# A helical minibinder on a bacterial DUF4258 protein

The surface covered by the binder took in the target's N-terminal stretch, several strands, the start of a helix and a loop carrying proline and histidine. It mixed hydrophobic side chains with charged ones. The target was a bacterial DUF4258 domain-containing protein, and the binder was a 68-residue helical miniprotein.

Target sequence: MTFPVLVQSQLDGLVRLTRERWKHIEEKIQKGERRPDITMITQTLKDPEEIRASNHDPEVHLYYRAYGSRWSVVVIKHDPHGSFVLTAYMADRVKQGGLLWRKS

Starting binder: MTAEEFLSRTVALESKYAGRTTREDVINLFRAILESPGGRSMIRKWAKKFGVTEEEALRFAREVVERN

The predicted pose of the binder on its target:
């Protein structure tokens, strides 16, 4: 796998998934946590159901995409140089943040 | 600024914000950016940060990728 992975996002342009950020997610998967893999992260950034702003950091957006009864959540951060994936996880509900964008 | 200097400073910048980053990672990043429709916007931000023009930054990125 070649890093960083660049993904064209719905609202935030190119988002990079760096080797170190993916390593942290992968380590959680290897410990048994259910987390989005790279395919799901890519899909969630490209074709989310909703995008919300973090209540705690205006430079952080949360991309939500439904997968059955659960949600893939990709958390990105903006920095002066572009956007990158902070983390990703599975959730039972869309809970956080002010709505920035909704599909349809 | 030279293409080598542009590469080195980009490695430092990525390491500071997005986590541990190698020279190979940045070469791959430049290649992906040059192939992507939105990559110009990202290059523009870096050009501004480094005090060079967008055209100079694109040229440096191309040189880095070509030398590989």
């Amino acid at each position: 796998m070649t890093f960083p992975v660049l993904v064209q996002s719905q609202l935030d342009g190119l988002v990079r998934l760096t080797r170190e950020r993916w390593k942290h997610i992968e380590e959680k998967i290897q410990k048994g946590e259910r987390r989005p893999d790279i395919t799901m992260i890519t899909q969630t950034l490209k074709d989310p159901e909703e995008i919300r702003a973090s209540n705690h950091d205006p430079e952080v957006h949360l991309y939500y995409r439904a997968y059955g009864s659960r949600w893939s959540v990709v958390v990105i951060k903006h920095d002066p140089h572009g956007s990158f994936v902070l983390t990703a996880y599975m959730a039972d509900r869309v809970k956080q943040g002010g709505l920035l964008w909704r599909k349809s | 600024m030279t293409a080598e200097e542009f590469l080195s400073r980009t490695v430092a910048l990525e390491s500071k914000y997005a986590g541990r980053t190698t020279r190979e990672d940045v070469i791959n990043l430049f290649r992906a950016i040059l192939e992507s429709p939105g990559g110009r916007s990202m290059i523009r931000k870096w050009a501004k940060k480094f005090g060079v023009t967008e055209e100079e930054a694109l040229r440096f990125a191309r040189e880095v990728v070509e030398r590989n």

All structures and effects described here were predicted by computation, and none was checked by experiment. Every mutation was in the binder, and each candidate was built on and compared with the baseline, the best design up to that point.

## 1. Asp25Asn

Asp25, in the binder's second helix, formed a salt bridge with target Arg19. Replacing it with asparagine was computed to be strongly unfavorable, and the baseline stayed. No reliable binding pose emerged. Asparagine keeps roughly the shape of aspartate without its charge, so the attraction to arginine probably mattered.

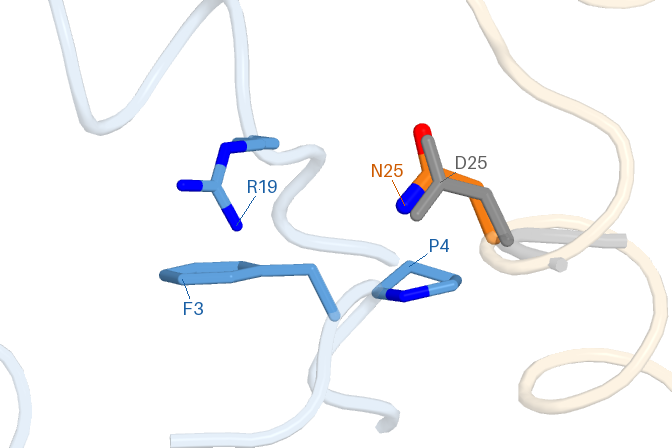
Asp25Asn near target Phe3, Pro4 and Arg19, with the old side chain gray, the new one orange and target residues blue. Dashes in these pictures mark polar contacts in a single prediction; a bond that most other predictions lack is treated as absent in the text.

## 2. Gly19Met

Binder Gly19, in the loop after the first helix, only grazed target Glu20. With methionine there, predicted affinity was lower, and the mutation was dropped. The complex could not be placed with confidence. Glycine allows backbone angles that other residues resist, and this loop may have needed them.

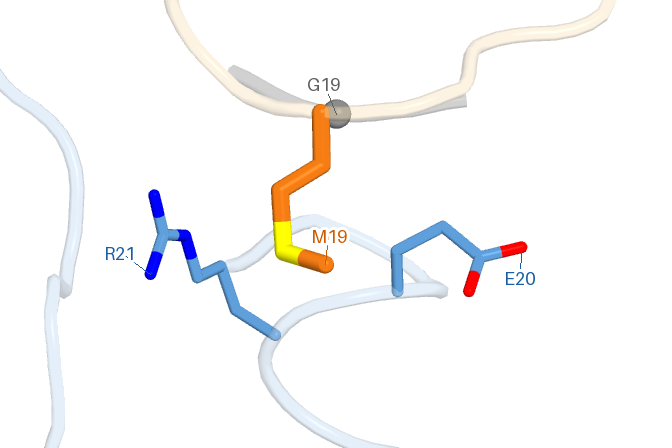
Gly19Met beside target Glu20 and Arg21.

## 3. Tyr17Trp + Asp25Leu

In the binder's first helix, Tyr17 lay against target Asp79 and His81, while Asp25 in the second paired with target Arg19. This candidate was expected to be a much weaker binder and was discarded. Its pose was uncertain. Losing the charge at position 25 could have been enough, so the effect of the larger ring remained unknown.

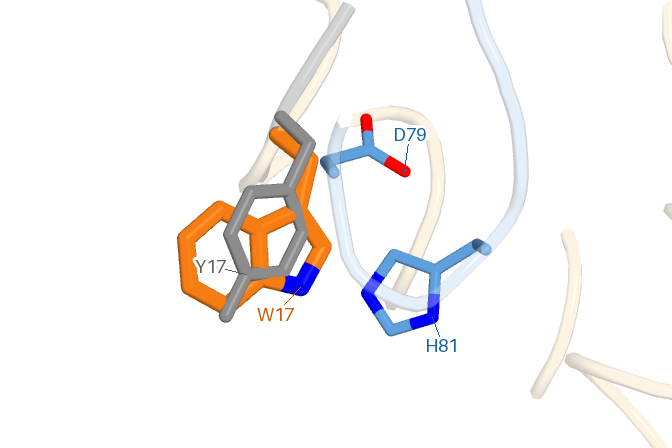
Tyr17Trp with target Asp79 and His81, the variant overlaid on the earlier design's pose.

## 4. Lys45Leu

Lys45, in the binder's third helix, rested against target His81. Leucine was computed to be unfavorable, so lysine stayed. There was no dependable pose to inspect. Lysine can pack with its long carbon chain while keeping its charged tip in water, which a shorter, branched leucine may have failed to mimic.

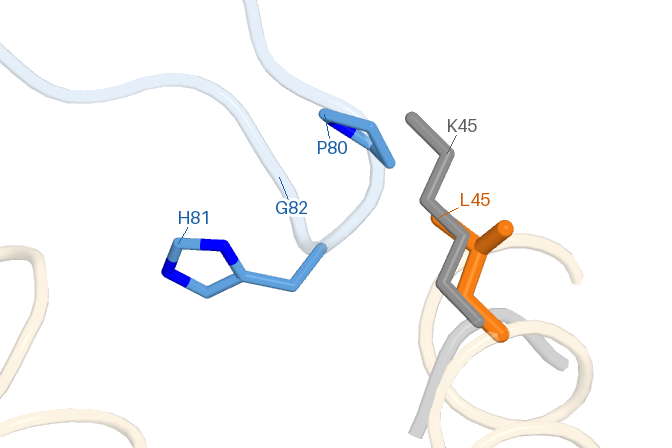
Lys45Leu near target Pro80, His81 and Gly82.

## 5. Gly19Tyr + Asn28Ile

The binder's loop residue Gly19 brushed target Glu20, and Asn28 in the second helix leaned on target Thr2. Predicted affinity was far lower for the pair, and neither was kept. The binding arrangement was unresolved. A bulky ring may have strained the loop, or isoleucine may have suited the polar site poorly; the effects could not be separated.

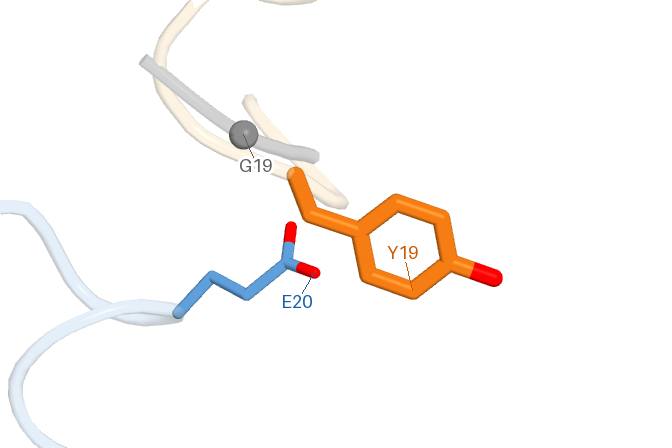
Gly19Tyr near target Glu20, with the variant superimposed on the earlier design's pose.

## 6. Thr10His + Val26Gln

Neither Thr10 in the binder's first helix nor Val26 in its second had a persistent contact with the target. Together, the mutations were computed to be strongly favorable, and this candidate became the baseline.

His10 just reached target His81, while Gln26 made no lasting contact. Elsewhere, binder Ala18 gained a backbone hydrogen bond to target Arg21, binder Asp25 settled against target Phe3, and binder Asn28 hydrogen-bonded to the Phe3 backbone. Binder Leu29 left target Leu6. The binder may have seated itself better overall, but the new side chains' own contacts did not explain the gain, and neither could be credited alone.

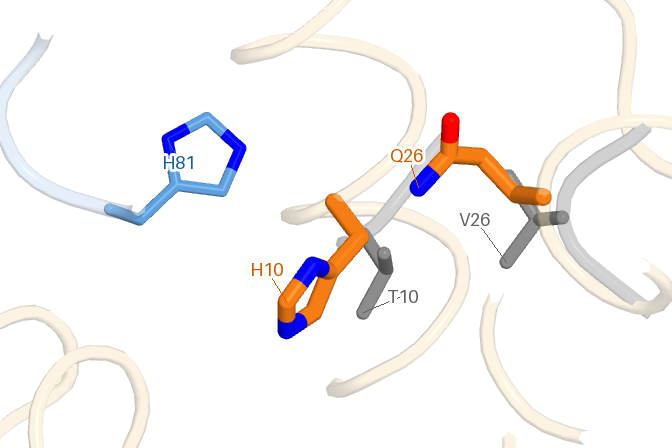
Thr10His + Val26Gln, shown with target His81.

## 7. Thr22Pro

Thr22, in the loop leading into the binder's second helix, had no regular partner on the target. The proline variant was expected to be a far weaker binder and was set aside. It gave no trustworthy pose, and direct contacts offered no explanation. Threonine often caps the start of a helix, so proline may have disturbed the helix carrying Asp25 and Asn28.

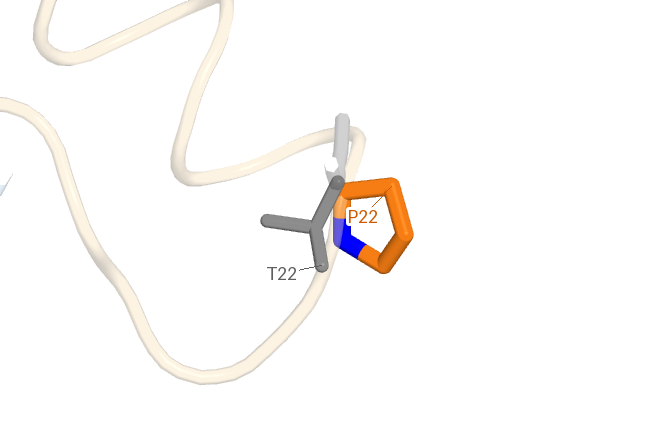
Thr22Pro, with the variant overlaid on the earlier design's pose and no target residue close enough to draw.

## 8. Asn28Leu

Binder Asn28 now touched target Thr2 and hydrogen-bonded to the backbone of target Phe3. Leucine sharply lowered predicted affinity, leaving the baseline unchanged. No convincing pose was found. Leucine is similar in size but has no amide, suggesting that the target's N-terminal backbone needed a polar partner. That also fitted the earlier candidate containing isoleucine here.

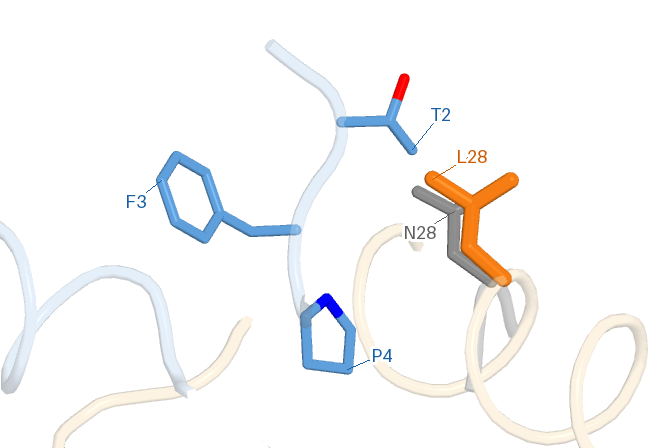
Asn28Leu alongside target Thr2, Phe3 and Pro4.

## 9. Leu29Val + Lys49Phe

Leu29 in the binder's second helix contacted target Pro4, and Lys49 in the third contacted target Pro80. The combination was computed to be highly unfavorable and was not carried forward. Its placement on the target was unreliable. Valine may have been too short, or phenylalanine too bulky, or both.

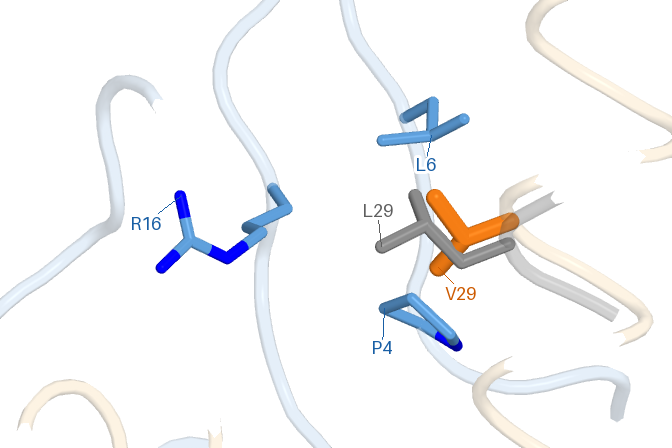
Leu29Val near target Pro4, Leu6 and Arg16.

## 10. Tyr17Glu + Asp25Val

Binder Tyr17 covered target Asp79 and Pro80, while binder Asp25 touched target Phe3 and paired with Arg19. Predicted affinity was much lower, and the baseline held. Without a well-defined pose, the cause could only be inferred: glutamate would bring a negative charge near Asp79, and valine could not form the salt bridge.

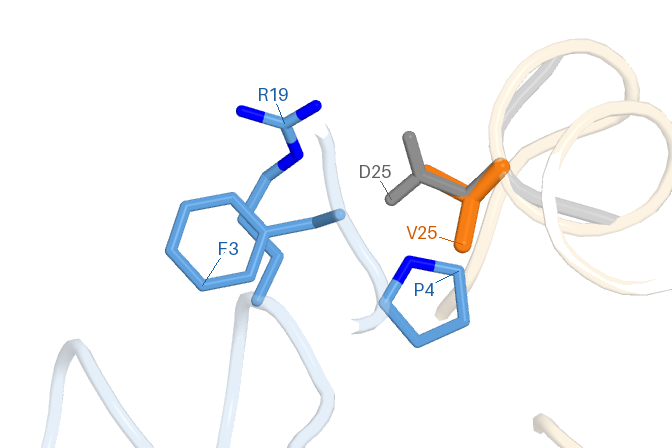
Asp25Val with target Phe3, Pro4 and Arg19, the variant placed on the earlier design's pose.

## 11. Ala32Arg

Ala32, in the binder's second helix, sat against target Leu6. Arginine left predicted affinity about the same and was not adopted. It kept the Leu6 contact, packed against target Thr2 and hydrogen-bonded to the backbone of target Thr2 and Pro4, while binder Met42 lost touch with target Gly82. The cost of immobilizing a long, charged side chain may have offset the added bonds.

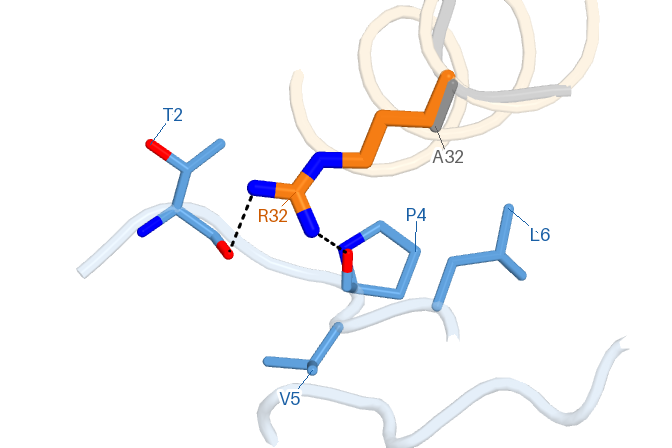
Ala32Arg among target Thr2, Pro4, Val5 and Leu6.

## 12. Ile33Glu

Ile33, the next residue along that helix, also contacted target Leu6. With glutamate, the design was expected to be a much weaker binder, and it was rejected.

Glu33 hardly reached Leu6. Binder Ala32 lost its contact with that leucine, and binder Trp46 lost its hydrogen bond to the target His81 backbone. New contacts from binder Arg20 to target Glu20 and binder Leu29 to Leu6 apparently did not compensate. A charge was probably costly in this hydrophobic setting.

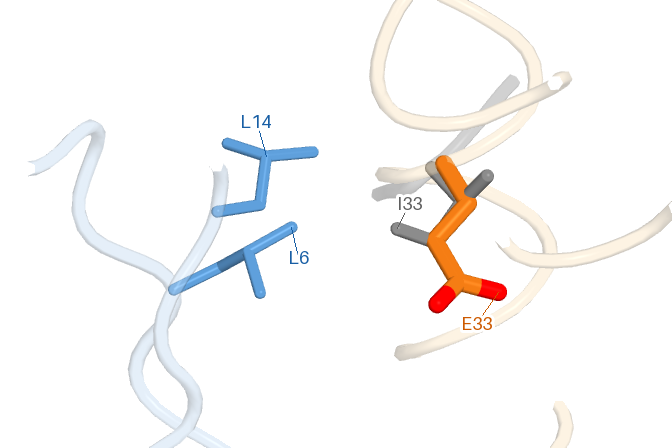
Ile33Glu near target Leu6 and Leu14.

## 13. Ile33Val

This mutation shortened binder Ile33, the side chain against target Leu6, by one carbon. Predicted affinity was higher, and the valine variant became the baseline.

Val33 only skimmed Leu6, and binder Leu29 gained a contact with target Arg16. Backbone hydrogen bonds from binder Ala18 to target Thr18 and binder Arg20 to target Glu20 disappeared, as did the contact between binder Met42 and target Gly82. These changes did not clearly explain the gain. Since glutamate had also drawn back from Leu6, valine's advantage may have come from being both compact and nonpolar.

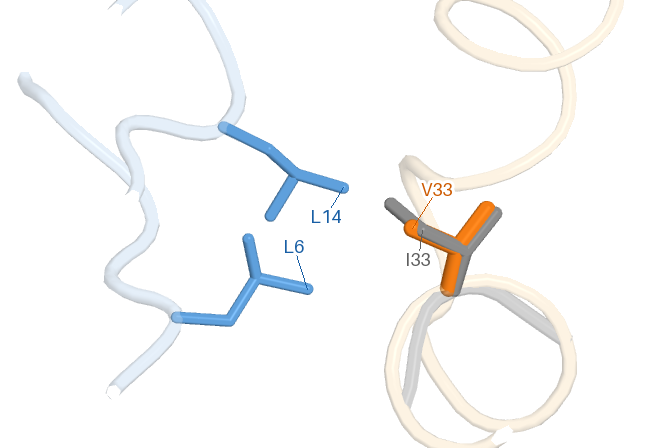
Ile33Val near target Leu6 and Leu14.

## 14. Lys49Thr

Lys49, in the binder's third helix, lay along target Pro80. Threonine was computed to be favorable and joined the baseline. It preserved the packing and added a hydrogen bond to the Pro80 backbone. Either that bond or the fit of a shorter, uncharged side chain could have helped.

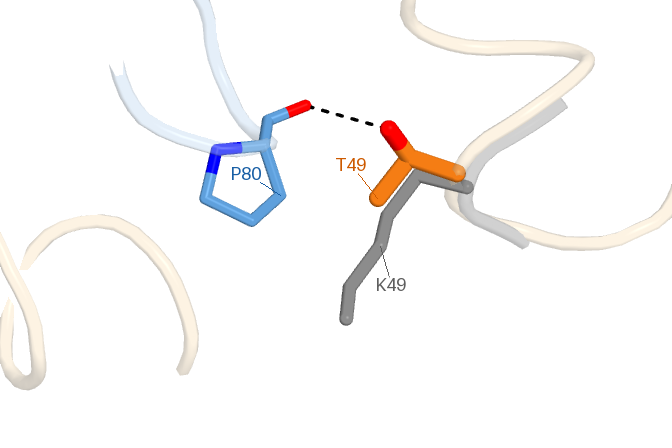
Lys49Thr beside target Pro80.

## 15. Glu14Leu

Glu14, in the binder's first helix, formed a salt bridge with target Arg16 and both touched and hydrogen-bonded to target His81. The leucine variant was expected to be a weaker binder, so glutamate remained.

Leu14 found no stable contact. Binder Tyr17 left target Asp79 and Pro80, and binder Ala18 lost its bond to target Arg21. New hydrogen bonds linked binder His10, Ser15 and Tyr17 to target His81, Asp79 and Arg21, respectively. The helix seemed to have shifted, suggesting that the carboxylate had held it in register.

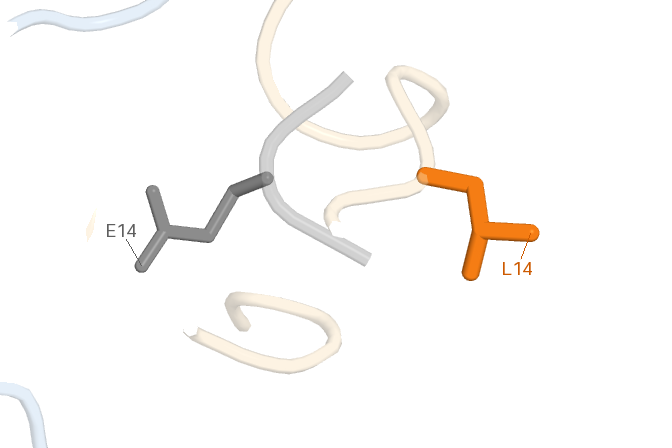
Glu14Leu, with the old binder overlaid on the new pose and no target residue near enough to draw.

## 16. Asp25Asn

In the current baseline, binder Asp25 still rested on target Phe3 and paired with target Arg19. Asparagine was computed to be strongly unfavorable and was not retained. This time a pose was available: Asn25 made only glancing contact with target Pro4 and Arg19, and binder Ser36 lost target Leu14. The same outcome in different backgrounds supported a need for the negative charge.

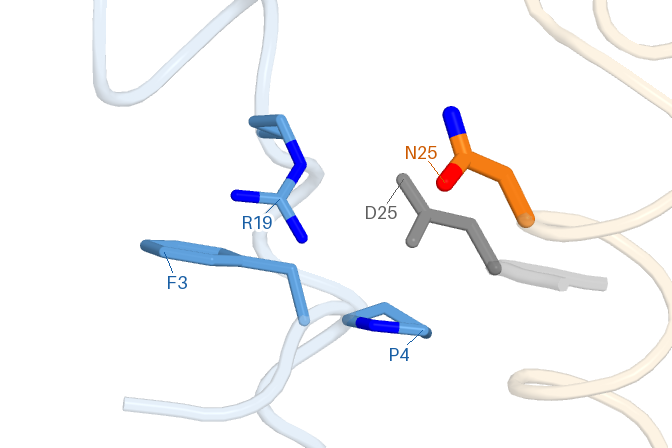
Asp25Asn with target Phe3, Pro4 and Arg19.

## 17. Thr49Val

Binder Thr49 packed against target Pro80 and hydrogen-bonded to its backbone. With valine, predicted affinity was essentially unchanged, and threonine stayed.

Val49 contacted target Pro80 and His81 without that bond. Binder His10 lost its hold on His81, binder Leu13 left Pro80, and binder Glu14 came close to the like-charged target Asp79, while binder Arg20 regained its backbone bond to target Glu20. The tie suggested that a short, branched shape mattered more here than the hydroxyl.

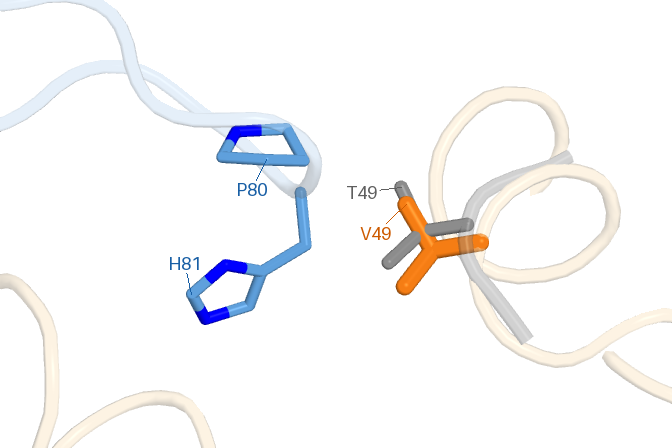
Thr49Val beside target Pro80 and His81.

## The final design and what the target wants

The best design was candidate 14, carrying Thr10His + Val26Gln + Ile33Val + Lys49Thr. Its predicted affinity was far higher than the starting binder's, and its interface was modelled with confidence.

Final binder: MTAEEFLSRHVALESKYAGRTTREDQINLFRAVLESPGGRSMIRKWAKTFGVTEEEALRFAREVVERN

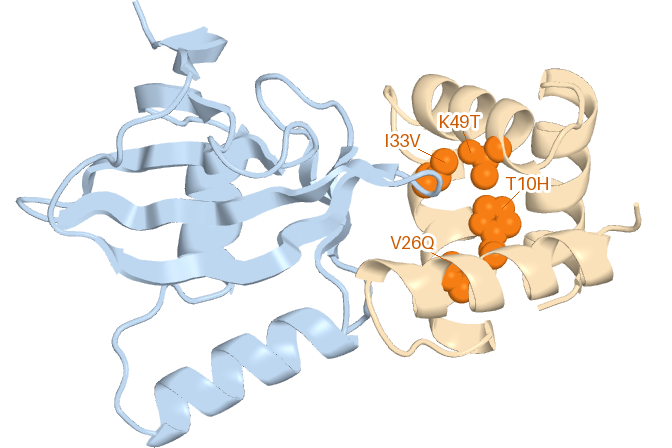
The final complex, with the target pale blue, the binder pale orange and side chains that differ from the start shown as orange spheres.

The predictions favored polar anchors on the binder: a carboxylate at position 25 for target Arg19, another at 14 for target Arg16 and His81, and an amide at 28 for the target Phe3 backbone.

Around the target's Pro80 and His81 loop, they favored a long lysine over leucine at binder position 45 and a short, branched residue at 49. Binder His10, Leu13, Tyr17 and Trp46 completed that patch, although their separate contributions were not isolated, and His10 was supported only together with Gln26.

Near target Leu6, the predictions favored a compact nonpolar residue at binder position 33, while 32 tolerated either alanine or arginine. Further packing in the model came from binder Ala18 on target Phe84, binder Leu29 on target Pro4 and Arg16, and binder Ser36 and Met42 on target Leu14.

The predictions argued against neutralizing either acidic anchor, making binder position 28 hydrophobic, placing an acid at 33, or putting bulk at Gly19 or proline at Thr22 in the binder's connecting loop.